# Reshaping a minibinder against a GreA/GreB family elongation factor

The starting design was a 64-residue minibinder, two helices joined by a loop, lying along a helical surface of a GreA/GreB family elongation factor from Marinobacterium. Nothing was measured in a lab: structures and outcomes alike were computed.

Target: MDKQPLITQIIDQLQQQLDEALQAAEEAHLNATNSESIAETQYDTIGLENAYLAHGQSMRSEGLIRAISRYQNLPLRAFEEDDEIAVGALVTLESEQGEQCRFLIGPEAGGLVLMLAQQPVTLITPETPAGQQLMQRQRDDEVELRRAGQLNRFIITDIA

Starting binder: MTLKEKIRLHLKFVMFFLKYISELIKKNKENPKFTEEQIKILKEIKEHLREQIEIALQKLREQQ

A model of the two together, with the target as the first chain:
Amino acid sequence: MDKQPLITQIIDQLQQQLDEALQAAEEAHLNATNSESIAETQYDTIGLENAYLAHGQSMRSEGLIRAISRYQNLPLRAFEEDDEIAVGALVTLESEQGEQCRFLIGPEAGGLVLMLAQQPVTLITPETPAGQQLMQRQRDDEVELRRAGQLNRFIITDIA
Amino acid sequence: MTLKEKIRLHLKFVMFFLKYISELIKKNKENPKFTEEQIKILKEIKEHLREQIEIALQKLREQQ
Repeated sequence: MDKQPLITQIIDQLQQQLDEALQAAEEAHLNATNSESIAETQYDTIGLENAYLAHGQSMRSEGLIRAISRYQNLPLRAFEEDDEIAVGALVTLESEQGEQCRFLIGPEAGGLVLMLAQQPVTLITPETPAGQQLMQRQRDDEVELRRAGQLNRFIITDIA
Repeated sequence: MTLKEKIRLHLKFVMFFLKYISELIKKNKENPKFTEEQIKILKEIKEHLREQIEIALQKLREQQ
């Protein structure tokens, strides 16, 4: 199983979010520049608002840059039949009713929806409830996952 | 834009805002307009922006 298309999609989606965050940071920069050209007596309110906005925008941009870097450096290992689920694993689950779920375990950015071979893959992290249930499990283990407010039972049918 | 160019743009904005906040604090010493709590918050933001500069510089080196 070639998982590189999933990593490429994650990085592409994060890069698009970073473009949006940098555009927002540019607007904060322009607002701060305009407030400096307004009469000097307005440093009380406008200056504080600009500082708070700049803080929020810088945190978002920095977080996205960090996430992209982690996916660029994520080792894509093959998983053997007896391996435990770890970061980098592509996990296939099936319910008693025949429902199939696919998760990629990643270090950050849980919740992204990806596609592999025309089937959806949901990005999750070890810290989310689903990730906590899956980490260190093996093929053929039974797990319970909350779906639409209900606990459903699944069997781990593949780890790639 | 390449990721390296995006990181440089982020760094540009962070450095600008660090200077901007430094000027707010300096002007407040000359003519006090902010409360002590507001100054404390500005100094905390300033420190966070310094940390982001260090992180951004490290990420730029990793892109080479």

The binder's first helix presented H10, F13, F16, F17 and Y20 to the target. Its loop lay beside target Y43 and D44, and its second helix ran back past target L48, H55 and E62. Each variant was built on the reference, the best design up to that point, and its replacements were kept only if it became the new reference.

## H10G+K33M+I55H

Binder H10 lay against target S58, S61, E62 and I65, binder K33 against D44, and binder I55 against E62. Relative to the reference, this variant was predicted to bind worse. Methionine still touched target D44 and the new histidine hydrogen-bonded to E62, but glycine only grazed L22. Emptying the space that H10 had filled was a likely cost.

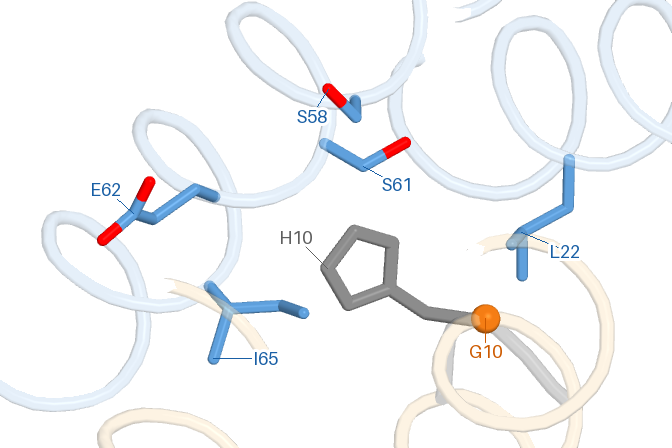
H10G beside target L22, S58, S61, E62 and I65, with the old side chain gray, the new residue orange and target residues blue. Throughout, dashed lines are the polar contacts of just the one model drawn; only those that persist from model to model count as bonds in the text.

## H10Y+F17K

Binder H10, on the target's S58 to I65 patch, changed together with F17, which touched target A28, H29 and A54. The result was a large loss of predicted affinity. Tyrosine kept the histidine's partners, whereas lysine retained only target A54, and binder Y20 lost its hydrogen bond to target N50. A charge probably suited this alanine-rich surface poorly, though the larger ring at position 10 may also have contributed.

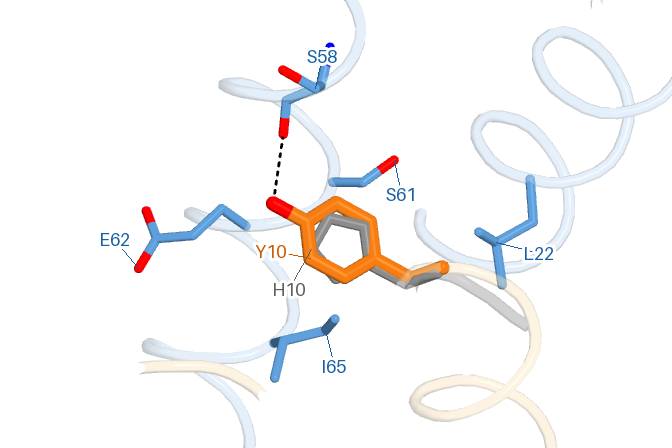
H10Y among target L22, S58, S61, E62 and I65.

## F16D+L42M

Binder F16 rested on target H29 and A32, and binder L42 on target L48. The predicted affinity of this variant trailed the reference's. Aspartate hydrogen-bonded to target H29 and methionine stayed on L48, but binder F17 traded target A28 and H29 for A51 and H55. That neighbouring shift may have mattered more than either direct contact.

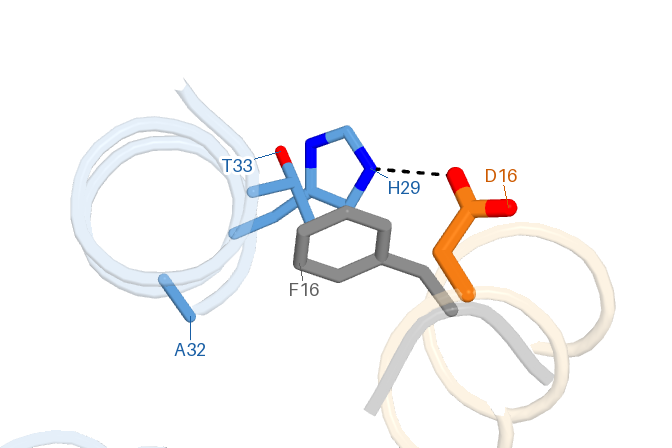
F16D beside target H29, A32 and T33.

## L3F+Q38F

Binder L3 touched target I68, and binder Q38, at the opposite end, touched target L48. With both turned to phenylalanine, the design was expected to bind far worse than the reference. It could not be placed reliably on the target, so no contacts explained the loss or singled out a replacement.

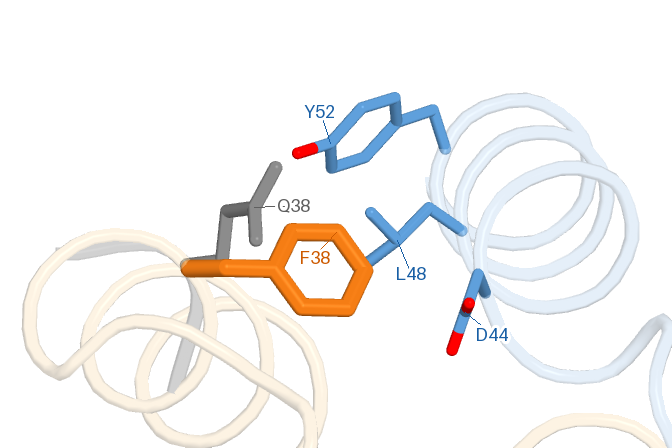
Q38F near target D44, L48 and Y52, with the variant laid onto the earlier design's pose.

## I21Y+F34H+L42I

Binder I21 touched target A51, binder F34 covered target Y43, D44 and L48, and binder L42 shared that leucine. This variant lost predicted affinity. Tyrosine and histidine each found a hydrogen bond to the target backbone and isoleucine stayed on L48, but position 34 no longer reached L48 and binder Y20 lost target A32, G47 and N50. The new bonds apparently did not repay those losses.

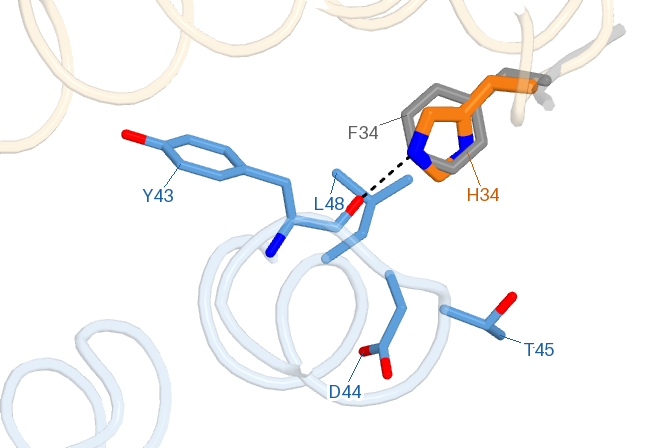
F34H with target Y43, D44, T45 and L48.

## L3F+K6R

Binder L3 touched only target I68, while binder K6 lay on target L18 and L22, hydrogen-bonded to Q15 and formed a salt bridge with D19. The predicted affinity of this variant exceeded the reference's, and both replacements were carried forward.

Phenylalanine spread across target L18, I65, I68, S69 and Q72. Arginine kept the lysine's interactions and added packing against target Q15. The ring plausibly covered a hydrophobic patch that leucine had only edged onto, though neither replacement was tested alone. Since L3F was accommodated here, Q38F became the likelier cause of the earlier loss.

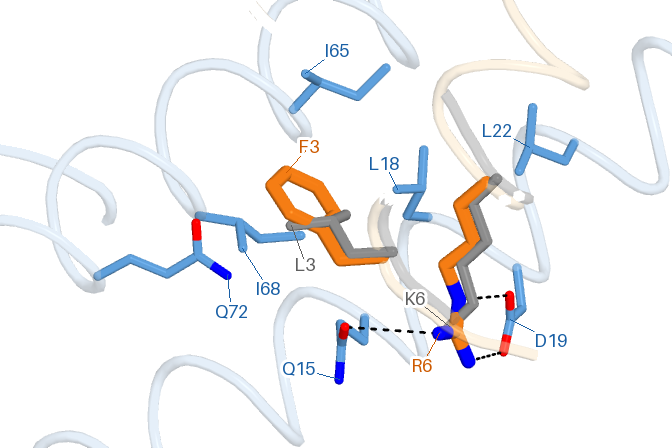
K6R and L3F with target Q15, L18, D19, L22, I65, I68 and Q72.

## F3E+K33R+Q52L

Binder F3 covered the patch around target I68, binder K33 now touched target Y43, and binder Q52 hydrogen-bonded to target S58 and leaned on E62. This variant was predicted to bind far worse than the new reference. None of the three new side chains held a consistent contact. Putting a charge on a hydrophobic patch and removing a hydrogen bond could both have hurt.

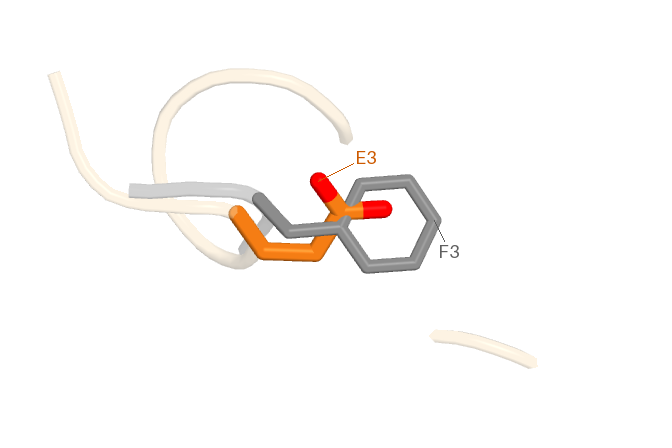
F3E with the old binder laid onto the new pose and no target residue close enough to draw.

## F13Q+F16Y+K27E

Binder F13 lay across target L22, A25, E26 and H29, binder F16 across H29, A32 and T33, and binder K27 against Y43. Predicted affinity fell. Glutamine hydrogen-bonded to target E26 and the L22 backbone, and tyrosine to T33, but glutamate sat close to target E36. Repulsion between those acids and the loss of the ring at position 13 were both plausible costs.

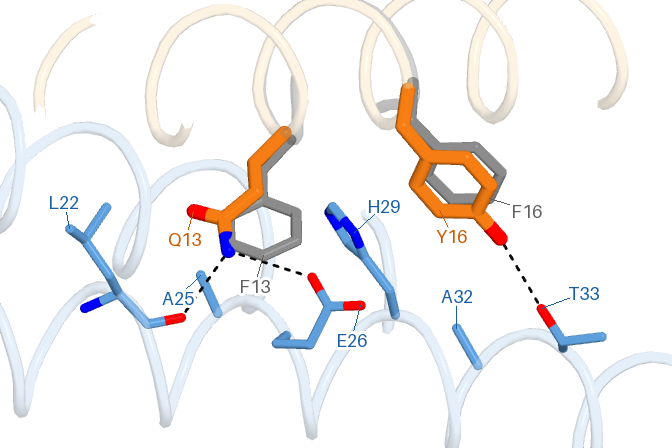
F13Q and F16Y with target L22, A25, E26, H29, A32 and T33.

## L9K+L49F+K59R

Binder L9 touched target L22, binder L49 scarcely reached target S58, and binder K59 hydrogen-bonded to target S69. The computed affinity surpassed the reference's, and this variant became the reference, with all three replacements kept.

Lysine still lay on target L22, phenylalanine reached A54, H55 and S58, and arginine formed a salt bridge with E62 while resting on I65 and R66. Binder F13 also shifted onto target A54 and S58. Fuller central packing and the new charge pair could each have helped, but their shares could not be separated.

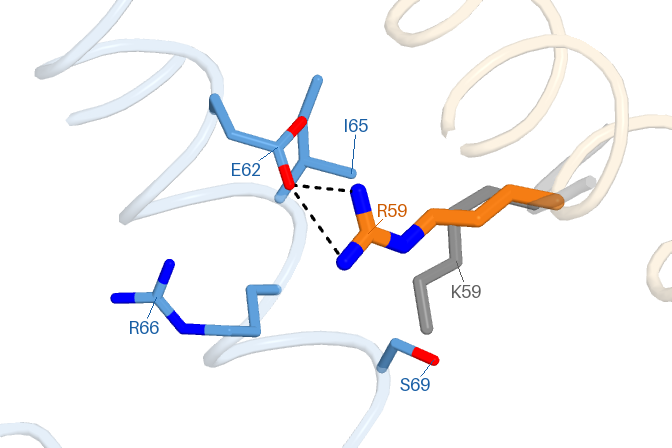
K59R beside target E62, I65, R66 and S69.

## F13Y+F34K+F49R

Three binder phenylalanines changed: F13 on target A25, A54 and S58, F34 on target D44 and L48, and F49 on target A54, H55 and S58. Relative to the reference, binding was modelled as far worse. Tyrosine turned toward target E26 and H29, lysine kept only D44, and arginine only A54. Binder R59 lost its salt bridge too. The combined loss of hydrophobic packing probably contributed.

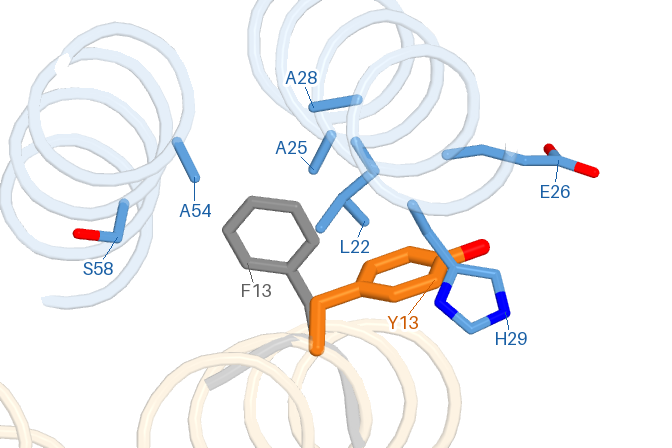
F13Y with target residues including A25, E26, H29, A54 and S58.

## K9Y+Q38W+R59S

Binder K9 touched target L22, binder Q38 touched target L48, and binder R59 paired with target E62. This variant gave a predicted affinity loss. Tyrosine added a hydrogen bond to target E26 and tryptophan added contact with T45, but serine merely brushed I65. The missing salt bridge was one likely cause, and binder H48 also lost its hydrogen bond to target H55.

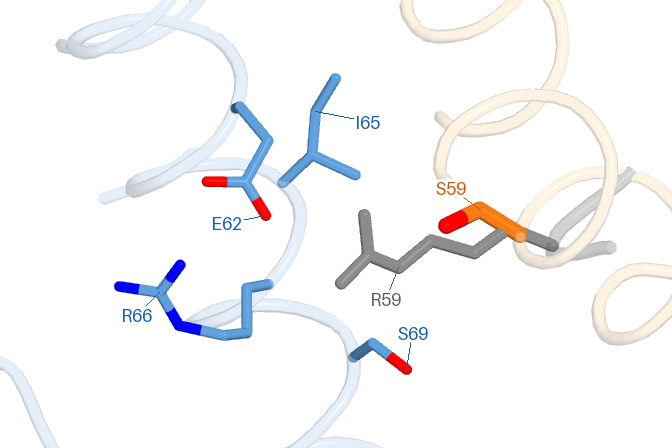
R59S beside target E62, I65, R66 and S69.

## F3A+F13Y+K33R

Binder F3 covered target I65, I68 and Q72, binder F13 covered A25, A54 and S58, and binder K33 touched Y43 and D44. The predicted affinity fell far short of the reference's. Arginine gained a salt bridge with target E40, but alanine hardly reached Q72, and tyrosine again left A54 and S58 for E26 and H29. Both rings were probably valuable where they had been, and the added hydroxyl may have steered position 13 toward polar partners.

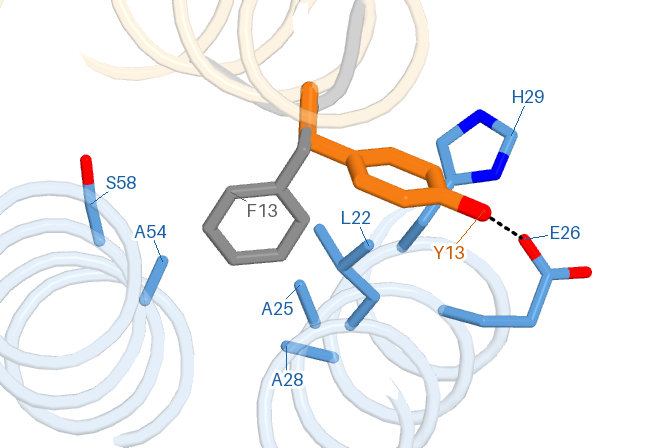
F13Y among target L22, A25, E26, A28, H29, A54 and S58.

## R6Y+Y20H

Binder R6 paired with target D19 and touched Q15, L18 and L22, while binder Y20 lay on target A32, G47 and N50, hydrogen-bonding to the last. Predicted affinity declined. The new tyrosine made a hydrogen bond to target D19 in place of the salt bridge, and histidine held only G47. The lost charge pair, the shorter reach at position 20, or both could have been responsible.

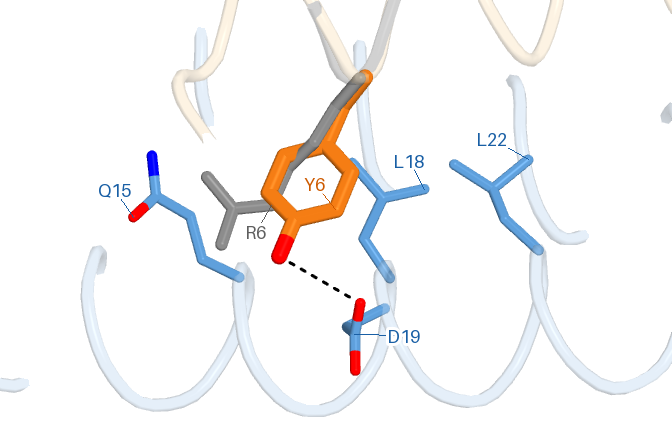
R6Y with target Q15, L18, D19 and L22.

## H10D+F34L

Binder H10 sat among target S58, S61, E62 and I65, and binder F34 on target D44 and L48. This variant was expected to bind far worse than the reference. No dependable arrangement of the complex emerged, leaving no contacts to read. Repulsion between aspartate and target E62 was a reasonable guess.

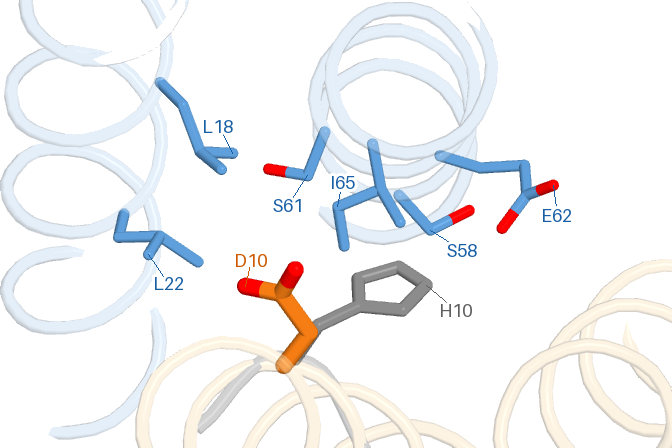
H10D near target L18, L22, S58, S61, E62 and I65, with the variant laid onto the earlier design's pose.

## F16D+F49S

Binder F16 by now touched only target H29, while binder F49 covered target A54, H55 and S58. Predicted affinity stayed about level, and the reference was retained. Both new side chains made only glancing contact, while binder H10, F13 and F17 adjusted their partners. The contacts did not readily explain this tolerance, but neither ring appeared essential here, which cautioned against crediting the earlier gain to L49F.

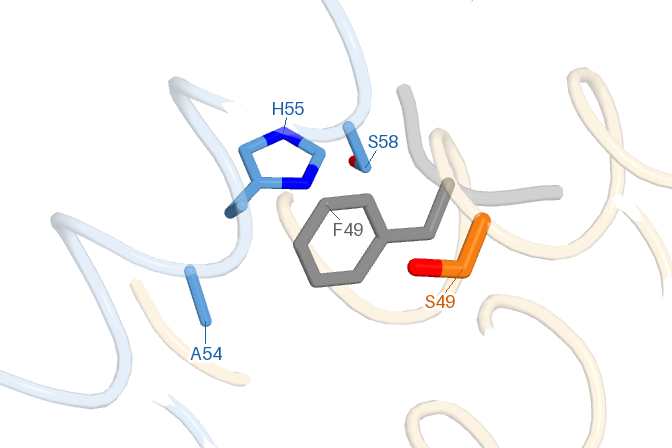
F49S beside target A54, H55 and S58.

## Y20I+Q38M+L42F

Binder Y20 held target A32, G47 and N50, and binder Q38 and L42 both touched target L48. The computed affinity lagged far behind the reference's. Methionine kept target L48 and phenylalanine added G47 and A51, but isoleucine touched only Y43. Losing the tyrosine's ring and hydrogen bond was the likeliest cost, although extra bulk at position 42 could also have disturbed the fit.

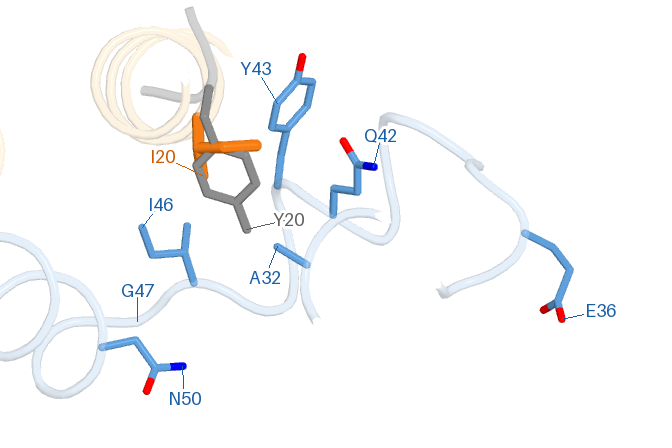
Y20I with target residues including A32, Y43, G47 and N50.

## H10L+F17L+H48F

Binder H10 occupied the patch around target S61, binder F17 spanned target H29, A32, N50 and A54, and binder H48 hydrogen-bonded to target H55. Relative to the reference, predicted binding was far worse. Binder L10 kept the histidine's partners, but binder L17 reached only target A54. Phenylalanine touched target H55 and M59 without the hydrogen bond, and binder Y20 lost target N50. Greasier side chains apparently could not replace the original shapes and polar contacts.

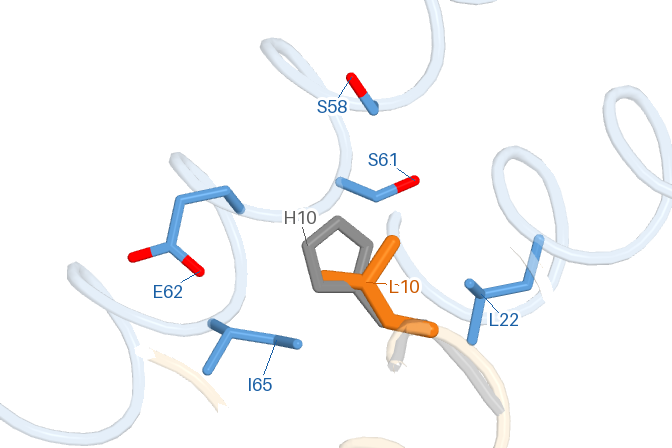
H10L among target L22, S58, S61, E62 and I65.

## I7A+Y20H

Binder I7 rested on target I65, and binder Y20 on target A32, G47 and N50. The variant showed a large predicted affinity loss. Alanine only skimmed target I65, and histidine again held just G47, hydrogen-bonding to its backbone. Weakening two well-separated contacts probably loosened the first helix.

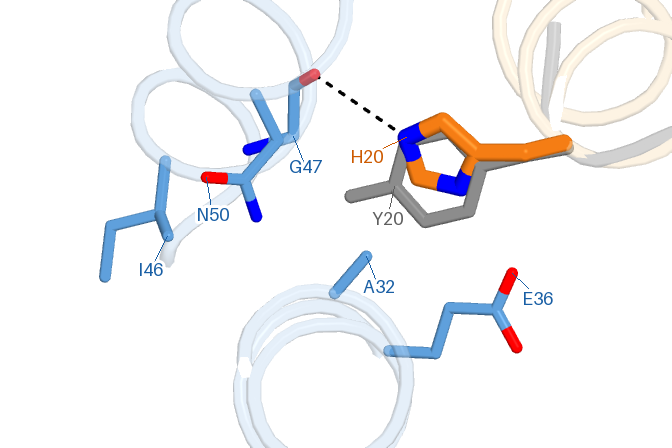
Y20H with target A32, E36, I46, G47 and N50.

## L3F+K6R+L9K+L49F+K59R

The best design overall carried these five replacements. It was predicted to bind far better than the start, with a confidently modelled interface.

Final binder: MTFKERIRKHLKFVMFFLKYISELIKKNKENPKFTEEQIKILKEIKEHFREQIEIALQRLREQQ

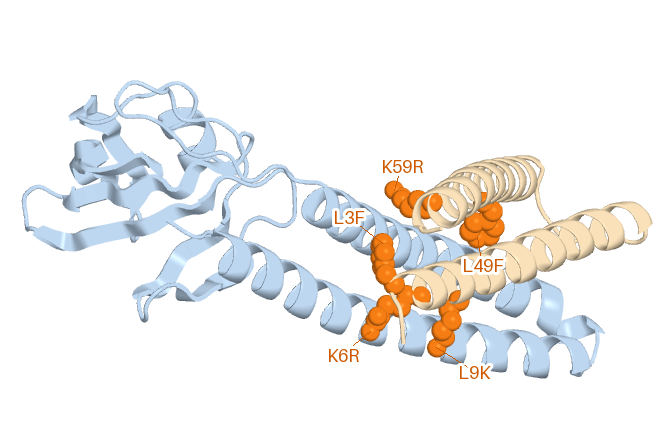
The whole final complex, with the target pale blue, the binder pale orange and side chains that differ from the start as orange spheres.

## What this target wants from a binder

Replacements always came in groups, so preferences at single positions remained inferences. The predictions favored a row of rings along the binder's first helix: F3 on target I65 and I68, H10 beside target S58 and E62, F13 and F17 over the target's alanines, and Y20 reaching across target G47 to hydrogen-bond with N50. Small target side chains probably left room for these broad, flat groups.

Around that core, the favored design paired binder R6 and R59 with target D19 and E62, kept binder I7 and F34 on target I65 and L48, and preserved hydrogen bonds from binder H48 and Q52 to target H55 and S58. Binder positions 16 and 49 were more forgiving, jointly accepting small polar residues in the final background.

The predictions argued against shrinking or charging the core rings, adding a hydroxyl at binder position 13, placing aromatics at binder position 38, or bringing acids near target E36 and E62. They generally favored keeping existing packing over trading it for a new hydrogen bond.